# Reading a minibinder interface with a cupin domain

How does a helical minibinder hold on to a surface made of loops and strands, where acidic and basic side chains sit close together? This site on a Cupin type-2 domain-containing protein mixes glutamates and arginines with histidines, exposed backbone and nonpolar rings. A binder has to make up for the water it displaces from the polar groups while fitting the shape of the rest.

Target sequence: MDRDAFVSALRAEGFTEFVLVTREPGELDTHTHPFEAKALILAGEIHIRAEGAERVYRPGDTFHLAANAPHTERYGAQGVQYLVARR

Starting binder, 92 residues: MSEFARRVLALIERFREAVRNNEVEKRKDVLEEIARRLPGGEFALYVGRLRKAAEEILRLAREGGSARAVGEARNAAIDALDMLDWLVRKSQ

Backbone model:
């Protein structure tokens, strides 16, 4: 999915603010966020483990995390950059 | 946007830049001001995480920590700042 299509679709869904996130190689142990998040990967990769399953997201992929969902994040050797909408 | 939120969001941005530029020690005053302006309640968890991450960055700088360990501590600081940014904006 390209960036313009992602932004347009999420604005139609009711998201109003988008943030560019950059993470360095490494990981964040199990945590939660108080918001729902939908993101488009722009560069690098991120591995998300939730509910006993791990998925890998690469440029053009999107991920969705419900508010308060426990998860871990692990970033590839080049880190990750993604555009995220939160509500 | 309230004057309170404008000030706190500016401090959050200043500290995010400090983390990214490896200036955490130089900007400890900014962290303390964030903590002072967001006392307790829903902010307390994330202020605590931010302090812990900042202390780890400083410890690793003092002890010569690996690039991986430093990056992980910076990521944790940035994550905590993102949570605080969201909560401040939501409170408006």
């Amino acid at each position: 999915m390209d960036r313009d299509a992602f932004v347009s679709a999420l604005r139609a869904e009711g998201f109003t603010e988008f943030v560019l996130v950059t993470r360095e190689p490494g990981e964040l142990d199990t945590h939660t966020h108080p918001f729902e998040a939908k993101a488009l990967i722009l560069a690098g990769e991120i591995h998300i483990r939730a509910e006993g399953a791990e998925r890998v997201y690469r440029p053009g992929d999107t991920f969705h995390l419900a508010a308060n969902a426990p998860h871990t994040e692990r970033y590839g050797a080049q880190g990750v950059q993604y555009l995220v909408a939160r509500r | 946007m309230s004057e309170f939120a404008r000030r706190v969001l500016a401090l959050i941005e200043r500290f995010r830049e400090a983390v990214r530029n490896n200036e955490v020690e130089k900007r400890k005053d900014v962290l303390e001001e964030i903590a002072r302006r967001l006392p307790g309640g829903e902010f307390a968890l994330y202020v605590g995480r931010l302090r812990k991450a900042a202390e780890e960055i400083l410890r690793l700088a003092r002890e010569g920590g690996s690039a991986r360990a430093v990056g992980e501590a910076r990521n944790a600081a940035i994550d905590a700042l993102d949570m605080l940014d969201w909560l401040v904006r939501k409170s408006q």

Every structure and outcome here is a computed view of the interface, and none is a laboratory measurement. Each variant is made from the running best and compared with it, beginning with the starting design.

## G71N

Is G71N harmful or helpful to the complex with the target?

Prediction: Neither; roughly neutral. Gly71, in binder helix 4, only grazes the target's Glu24, and asparagine does little more, brushing Glu24 and Pro25. Neighboring contacts shift without evident benefit, and glycine stays.

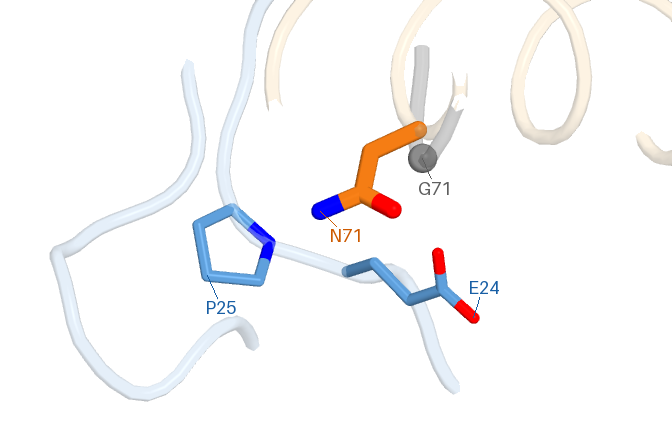
G71N near target Glu24 and Pro25, with the old side chain in gray, the new one in orange and target residues in blue. Each close-up shows one of several predicted models, with close polar atoms joined by dashes; the text counts only contacts that most of the models share.

## R49L

Would the R49L variant bind the target less well than the running best?

Prediction: No, about as well. Arg49, in binder helix 3, makes only glancing contact with target His31 and Thr32. Leucine makes no lasting contact, but there appears to be little to lose. Arginine stays.

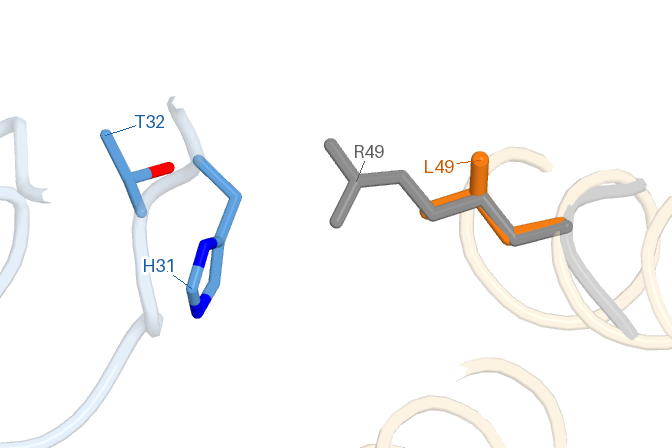
R49L beside target His31 and Thr32.

## N75D

Is the N75D variant better, worse or the same as the running best for binding the target?

Prediction: Worse. Asn75, in binder helix 4, rests against target Arg23 and Glu24 and hydrogen bonds to the Glu24 backbone. Aspartate keeps these contacts but brings a negative charge close to that glutamate. Repulsion is the likely cost, and asparagine is retained.

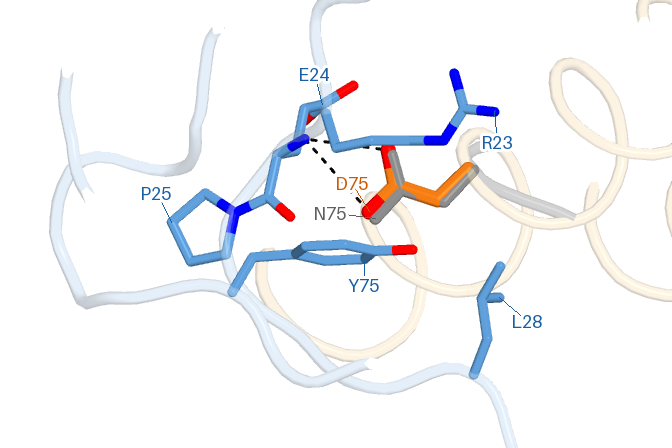
N75D among target Arg23, Glu24, Leu28 and Tyr75.

## N75E

Does N75E harm or help the complex?

Prediction: Neither; roughly neutral. Glutamate keeps the backbone hydrogen bond and, like aspartate, sits near the charge of target Glu24. Being longer, it also lies against target Tyr75 and forms a salt bridge with Arg23, which may offset the repulsion. The starting design remains the running best.

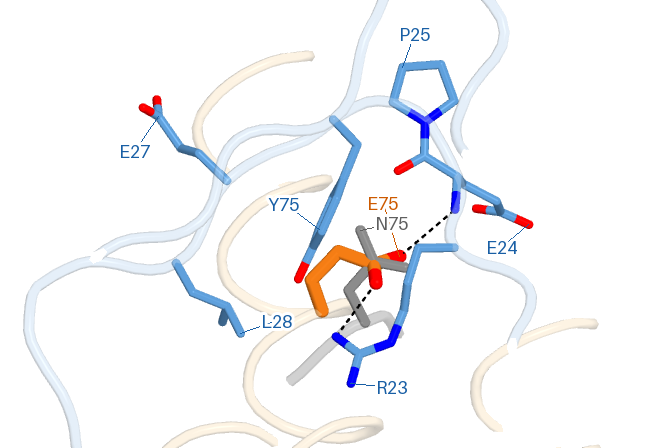
N75E with target Arg23, Glu24, Glu27 and Tyr75.

## R49K

Would the R49K variant bind less well than the running best?

Prediction: No, about as well. Lysine preserves the positive charge but gives up arginine's faint contact with target His31 and Thr32. Since leucine fares similarly, charge seems to matter little here. The substitution is not kept.

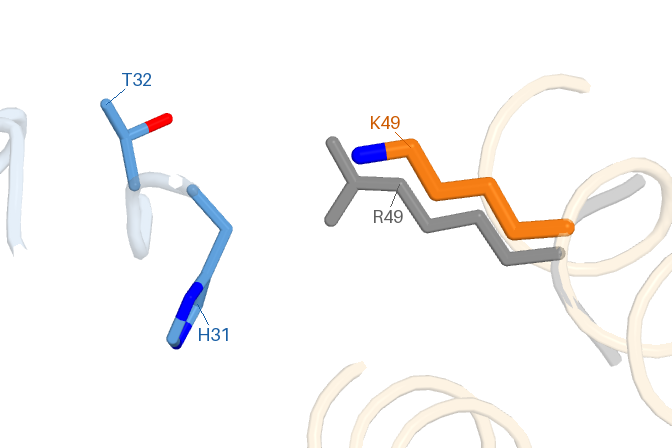
R49K near target His31 and Thr32.

## E72S

For binding the target, is the E72S variant better, worse or the same?

Prediction: Far better. Glu72, in binder helix 4, lies against target Gly26 and hydrogen bonds to the backbone of Glu27. Serine keeps that bond and settles against Glu27, while binder Arg68 gains a hydrogen bond to the Gly26 backbone. A short, uncharged side chain plausibly fits this acidic loop more comfortably. E72S is carried forward.

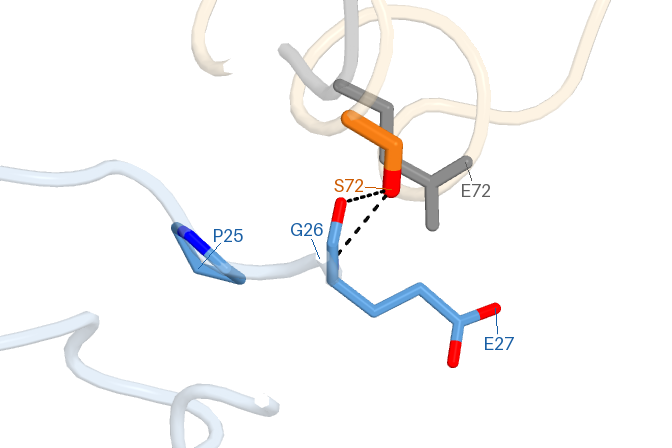
E72S alongside target Pro25, Gly26 and Glu27.

## S72A

Is S72A harmful or helpful to the complex?

Prediction: Harmful. Alanine lacks serine's hydroxyl, so the hydrogen bond to the target's Glu27 backbone disappears and only a light touch remains. Binder Arg68 also trades its hold on target Gly26 for a salt bridge with Glu27. Small size alone appears insufficient, and serine stays.

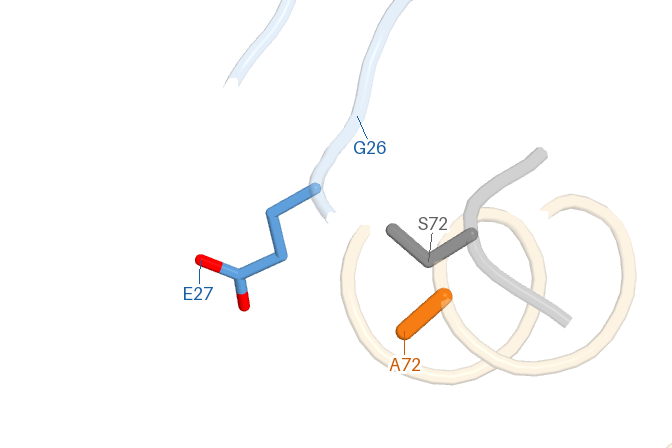
S72A beside target Gly26 and Glu27.

## L45R

Would the L45R variant bind the target less well than the running best?

Prediction: No, about as well. Leu45, in binder helix 3, just skims target Thr32, and so does arginine. The position seems too peripheral for the added charge to matter, and leucine remains.

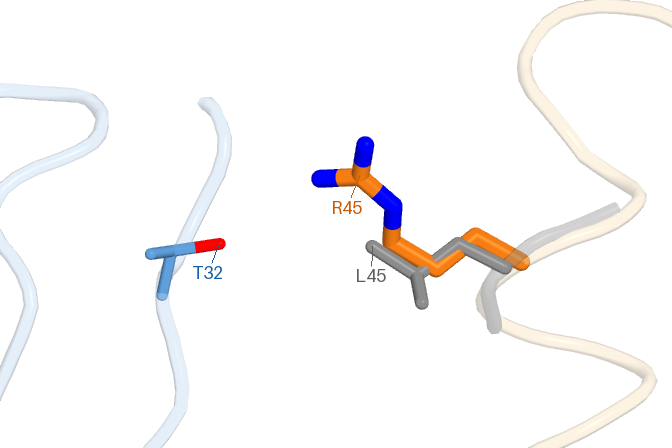
L45R near target Thr32.

## R49Y

Is the R49Y variant a better binder than the running best, a worse one, or the same?

Prediction: Better. In the running best, binder Arg49 now lies against target His31 and hydrogen bonds to the Thr32 backbone. Tyrosine makes the same contacts, so they do not explain the gain, although a rigid ring may pay less to hold still than a flexible arginine. R49Y joins E72S.

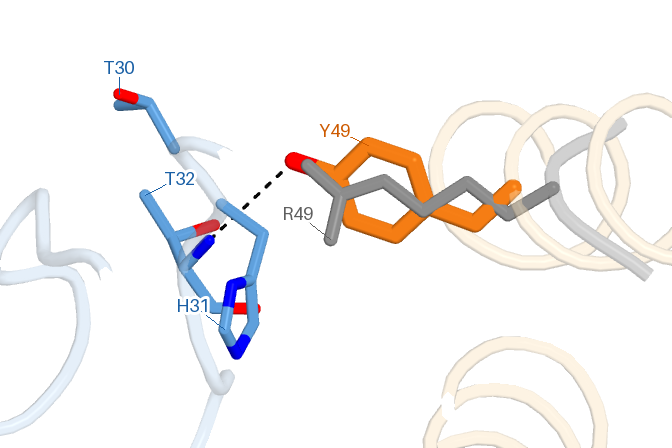
R49Y with target Thr30, His31 and Thr32.

## N75R

Does N75R help the complex or harm it?

Prediction: Very harmful. Binder Asn75 here nestles against target Arg23 and Tyr75 while bonding to the Glu24 backbone. With arginine, the binder cannot be placed reliably, so its new contacts are unknown. A long cation may crowd and repel target Arg23. Asparagine stays.

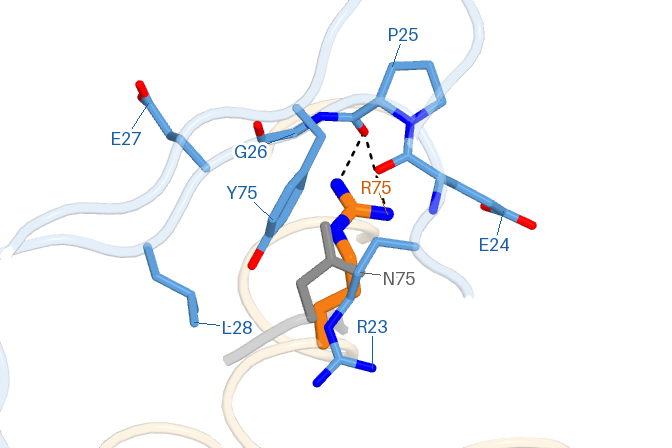
N75R among target Arg23, Glu24, Leu28 and Tyr75.

## D82T

Would the D82T variant bind less well than the running best?

Prediction: No, about as well. Asp82, in binder helix 4, forms salt bridges with target Arg23 and Arg86, whereas threonine scarcely reaches Arg86. Salt bridges often repay little more than the cost of shedding water, which may be the case here. Aspartate is retained.

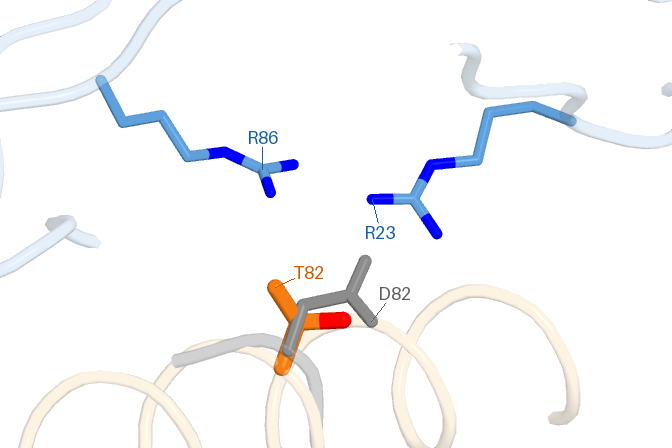
D82T with target Arg23 and Arg86.

## L87P

Does the L87P variant bind better than, worse than or the same as the running best?

Prediction: Far worse. Leu87, in binder helix 4, leans on target Pro34, and proline keeps no stable contact. Proline also lacks the amide hydrogen that a helical backbone uses, so it may distort the helix around neighboring Trp86. Leucine stays.

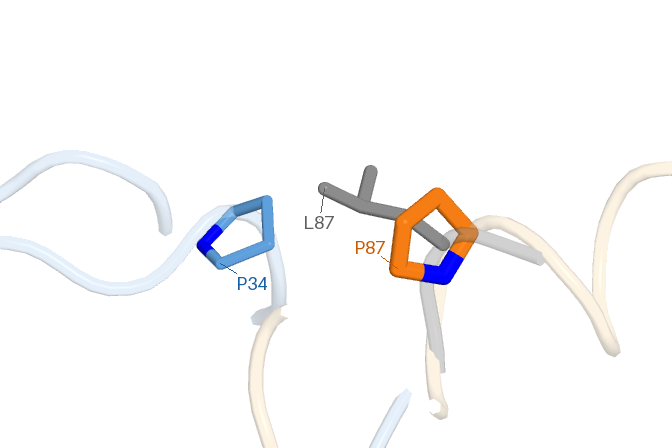
L87P beside target Pro34.

## M83S

Is M83S harmful or helpful to the complex with the target?

Prediction: Helpful. Met83, in binder helix 4, spreads across target His33, Pro34 and Phe35. Serine meets only Pro34, but binder Tyr46 gains contact with His33. Removing bulk may let this target loop sit more snugly against the binder. M83S is carried forward with E72S and R49Y.

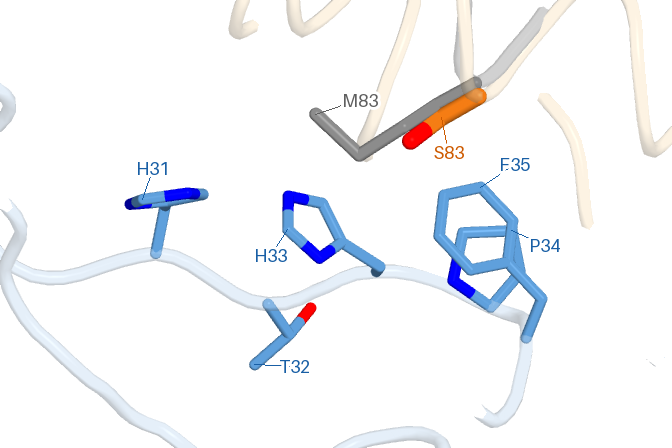
M83S with the target residues from His31 to Phe35.

## Y49S

Would the Y49S variant bind the target less well than the running best?

Prediction: No, about as well. Serine loses tyrosine's contact with target His31 and its hydrogen bond to the Thr32 backbone. The contacts do not explain why this costs so little after the earlier gain, though the binder now also carries M83S. Tyrosine remains.

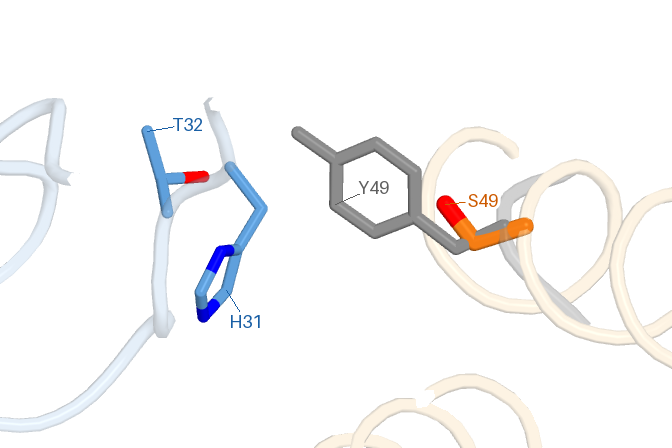
Y49S near target His31 and Thr32.

## W86Q

Is the W86Q variant better, worse or the same for binding the target?

Prediction: Far worse. Trp86, in binder helix 4, covers target Pro34, Phe35 and Arg87. Glutamine contacts target Phe35 and Arg86 instead, and binder Tyr49 loses its hydrogen bond to the Thr32 backbone. A flexible amide probably cannot replace a broad aromatic face, and tryptophan stays.

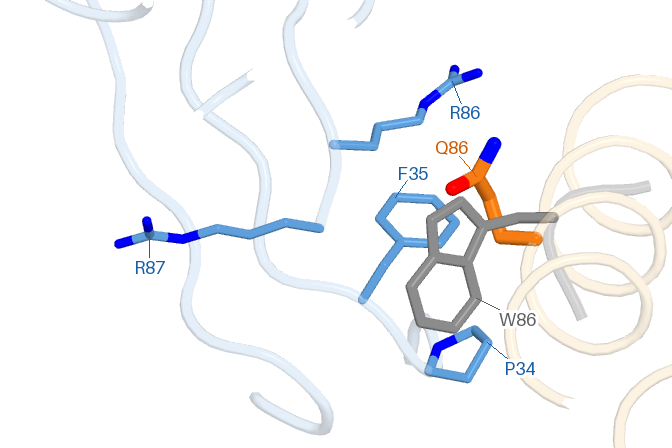
W86Q with target Pro34, Phe35, Arg86 and Arg87.

## W86T

Does W86T harm or help the complex?

Prediction: Very harmful. Of tryptophan's target partners, threonine reaches only Phe35, and the hydrogen bond from binder Tyr49 is lost again. This side chain seems too small to span the patch, and it is not kept.

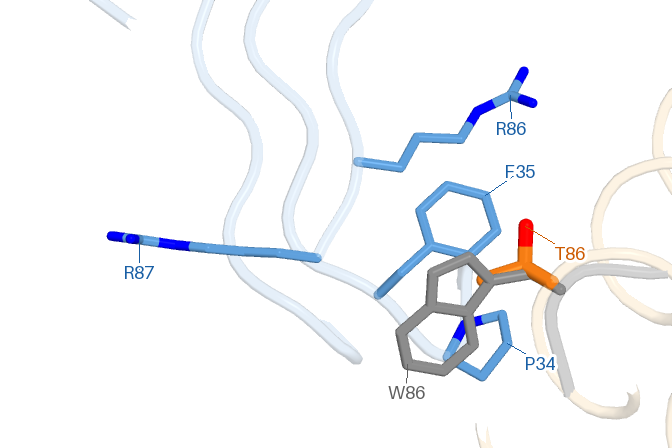
W86T beside target Pro34, Phe35, Arg86 and Arg87.

## W86F

Would the W86F variant bind less well than the running best?

Prediction: No, about as well. Phenylalanine preserves the contacts with target Pro34, Phe35 and Arg87. Set beside glutamine and threonine, it suggests that a flat aromatic surface matters more than tryptophan's particular ring. The running best keeps tryptophan.

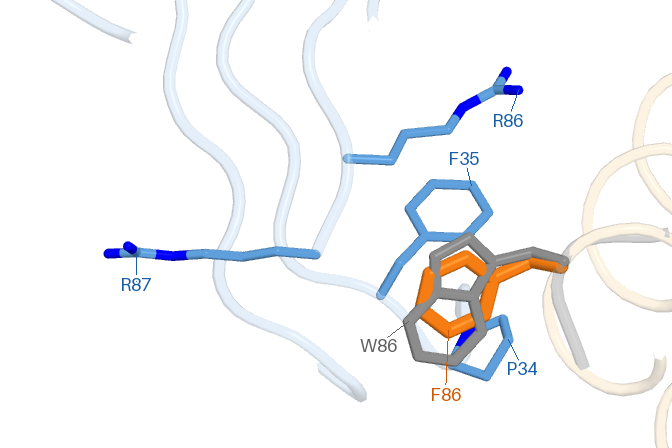
W86F among target Pro34, Phe35, Arg86 and Arg87.

## S72H

Is the S72H variant better, worse or the same as the running best for binding the target?

Prediction: Worse. Histidine presses against target Gly26 and Glu27 but lacks serine's hydrogen bond to the Glu27 backbone, and binder Arg68 loses contact with Gly26. Together with glutamate and alanine, this suggests that the position needs both compactness and that bond. Serine stays.

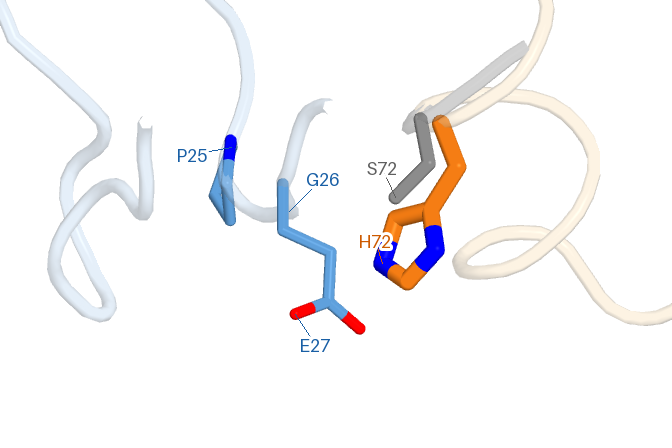
S72H alongside target Pro25, Gly26 and Glu27.

## The design with R49Y, E72S and M83S

The best design overall carries these three substitutions. It is predicted to bind far better than the start, and its interface is modelled with confidence.

Final sequence: MSEFARRVLALIERFREAVRNNEVEKRKDVLEEIARRLPGGEFALYVGYLRKAAEEILRLAREGGSARAVGSARNAAIDALDSLDWLVRKSQ

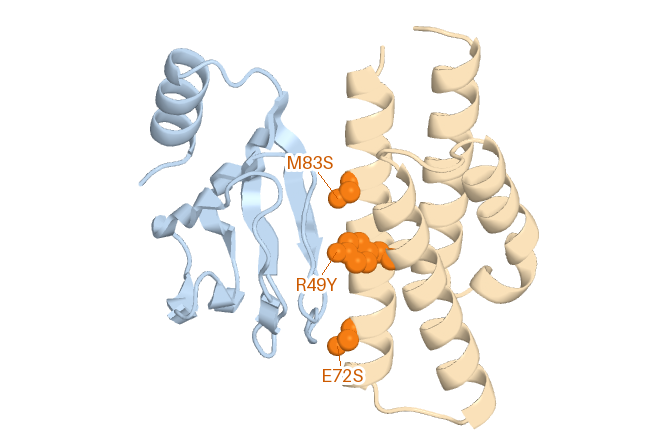
The whole final complex, with the target in pale blue, the binder in pale orange and the side chains that differ from the start as orange spheres.

## What this target wants from a binder

Along the target's acidic loop from Glu24 to Glu27, the predictions favor compact, neutral side chains that hydrogen bond to backbone: serine at binder position 72 and asparagine at 75. Glutamate is tolerated at 75, perhaps because it reaches target Arg23. Binder Arg74 and Asp79 form modelled salt bridges with target Glu24 and Arg23 respectively, but no variant tests them, and the bridges from binder Asp82 appear dispensable.

Around target Pro34 and Phe35, the predictions favor an aromatic ring at binder position 86, a helix-compatible leucine at 87, and serine over the bulkier methionine at 83. From helix 3, binder Tyr46 and Tyr49 meet the same target loop. Tyrosine improves on arginine at 49, although that position is otherwise tolerant, and the substitutions tried at 45 and 71 make little difference.

The choices to avoid, according to the predictions, are glutamate, alanine or histidine at binder position 72, aspartate and especially arginine at 75, polar nonaromatic side chains at 86, and proline at 87.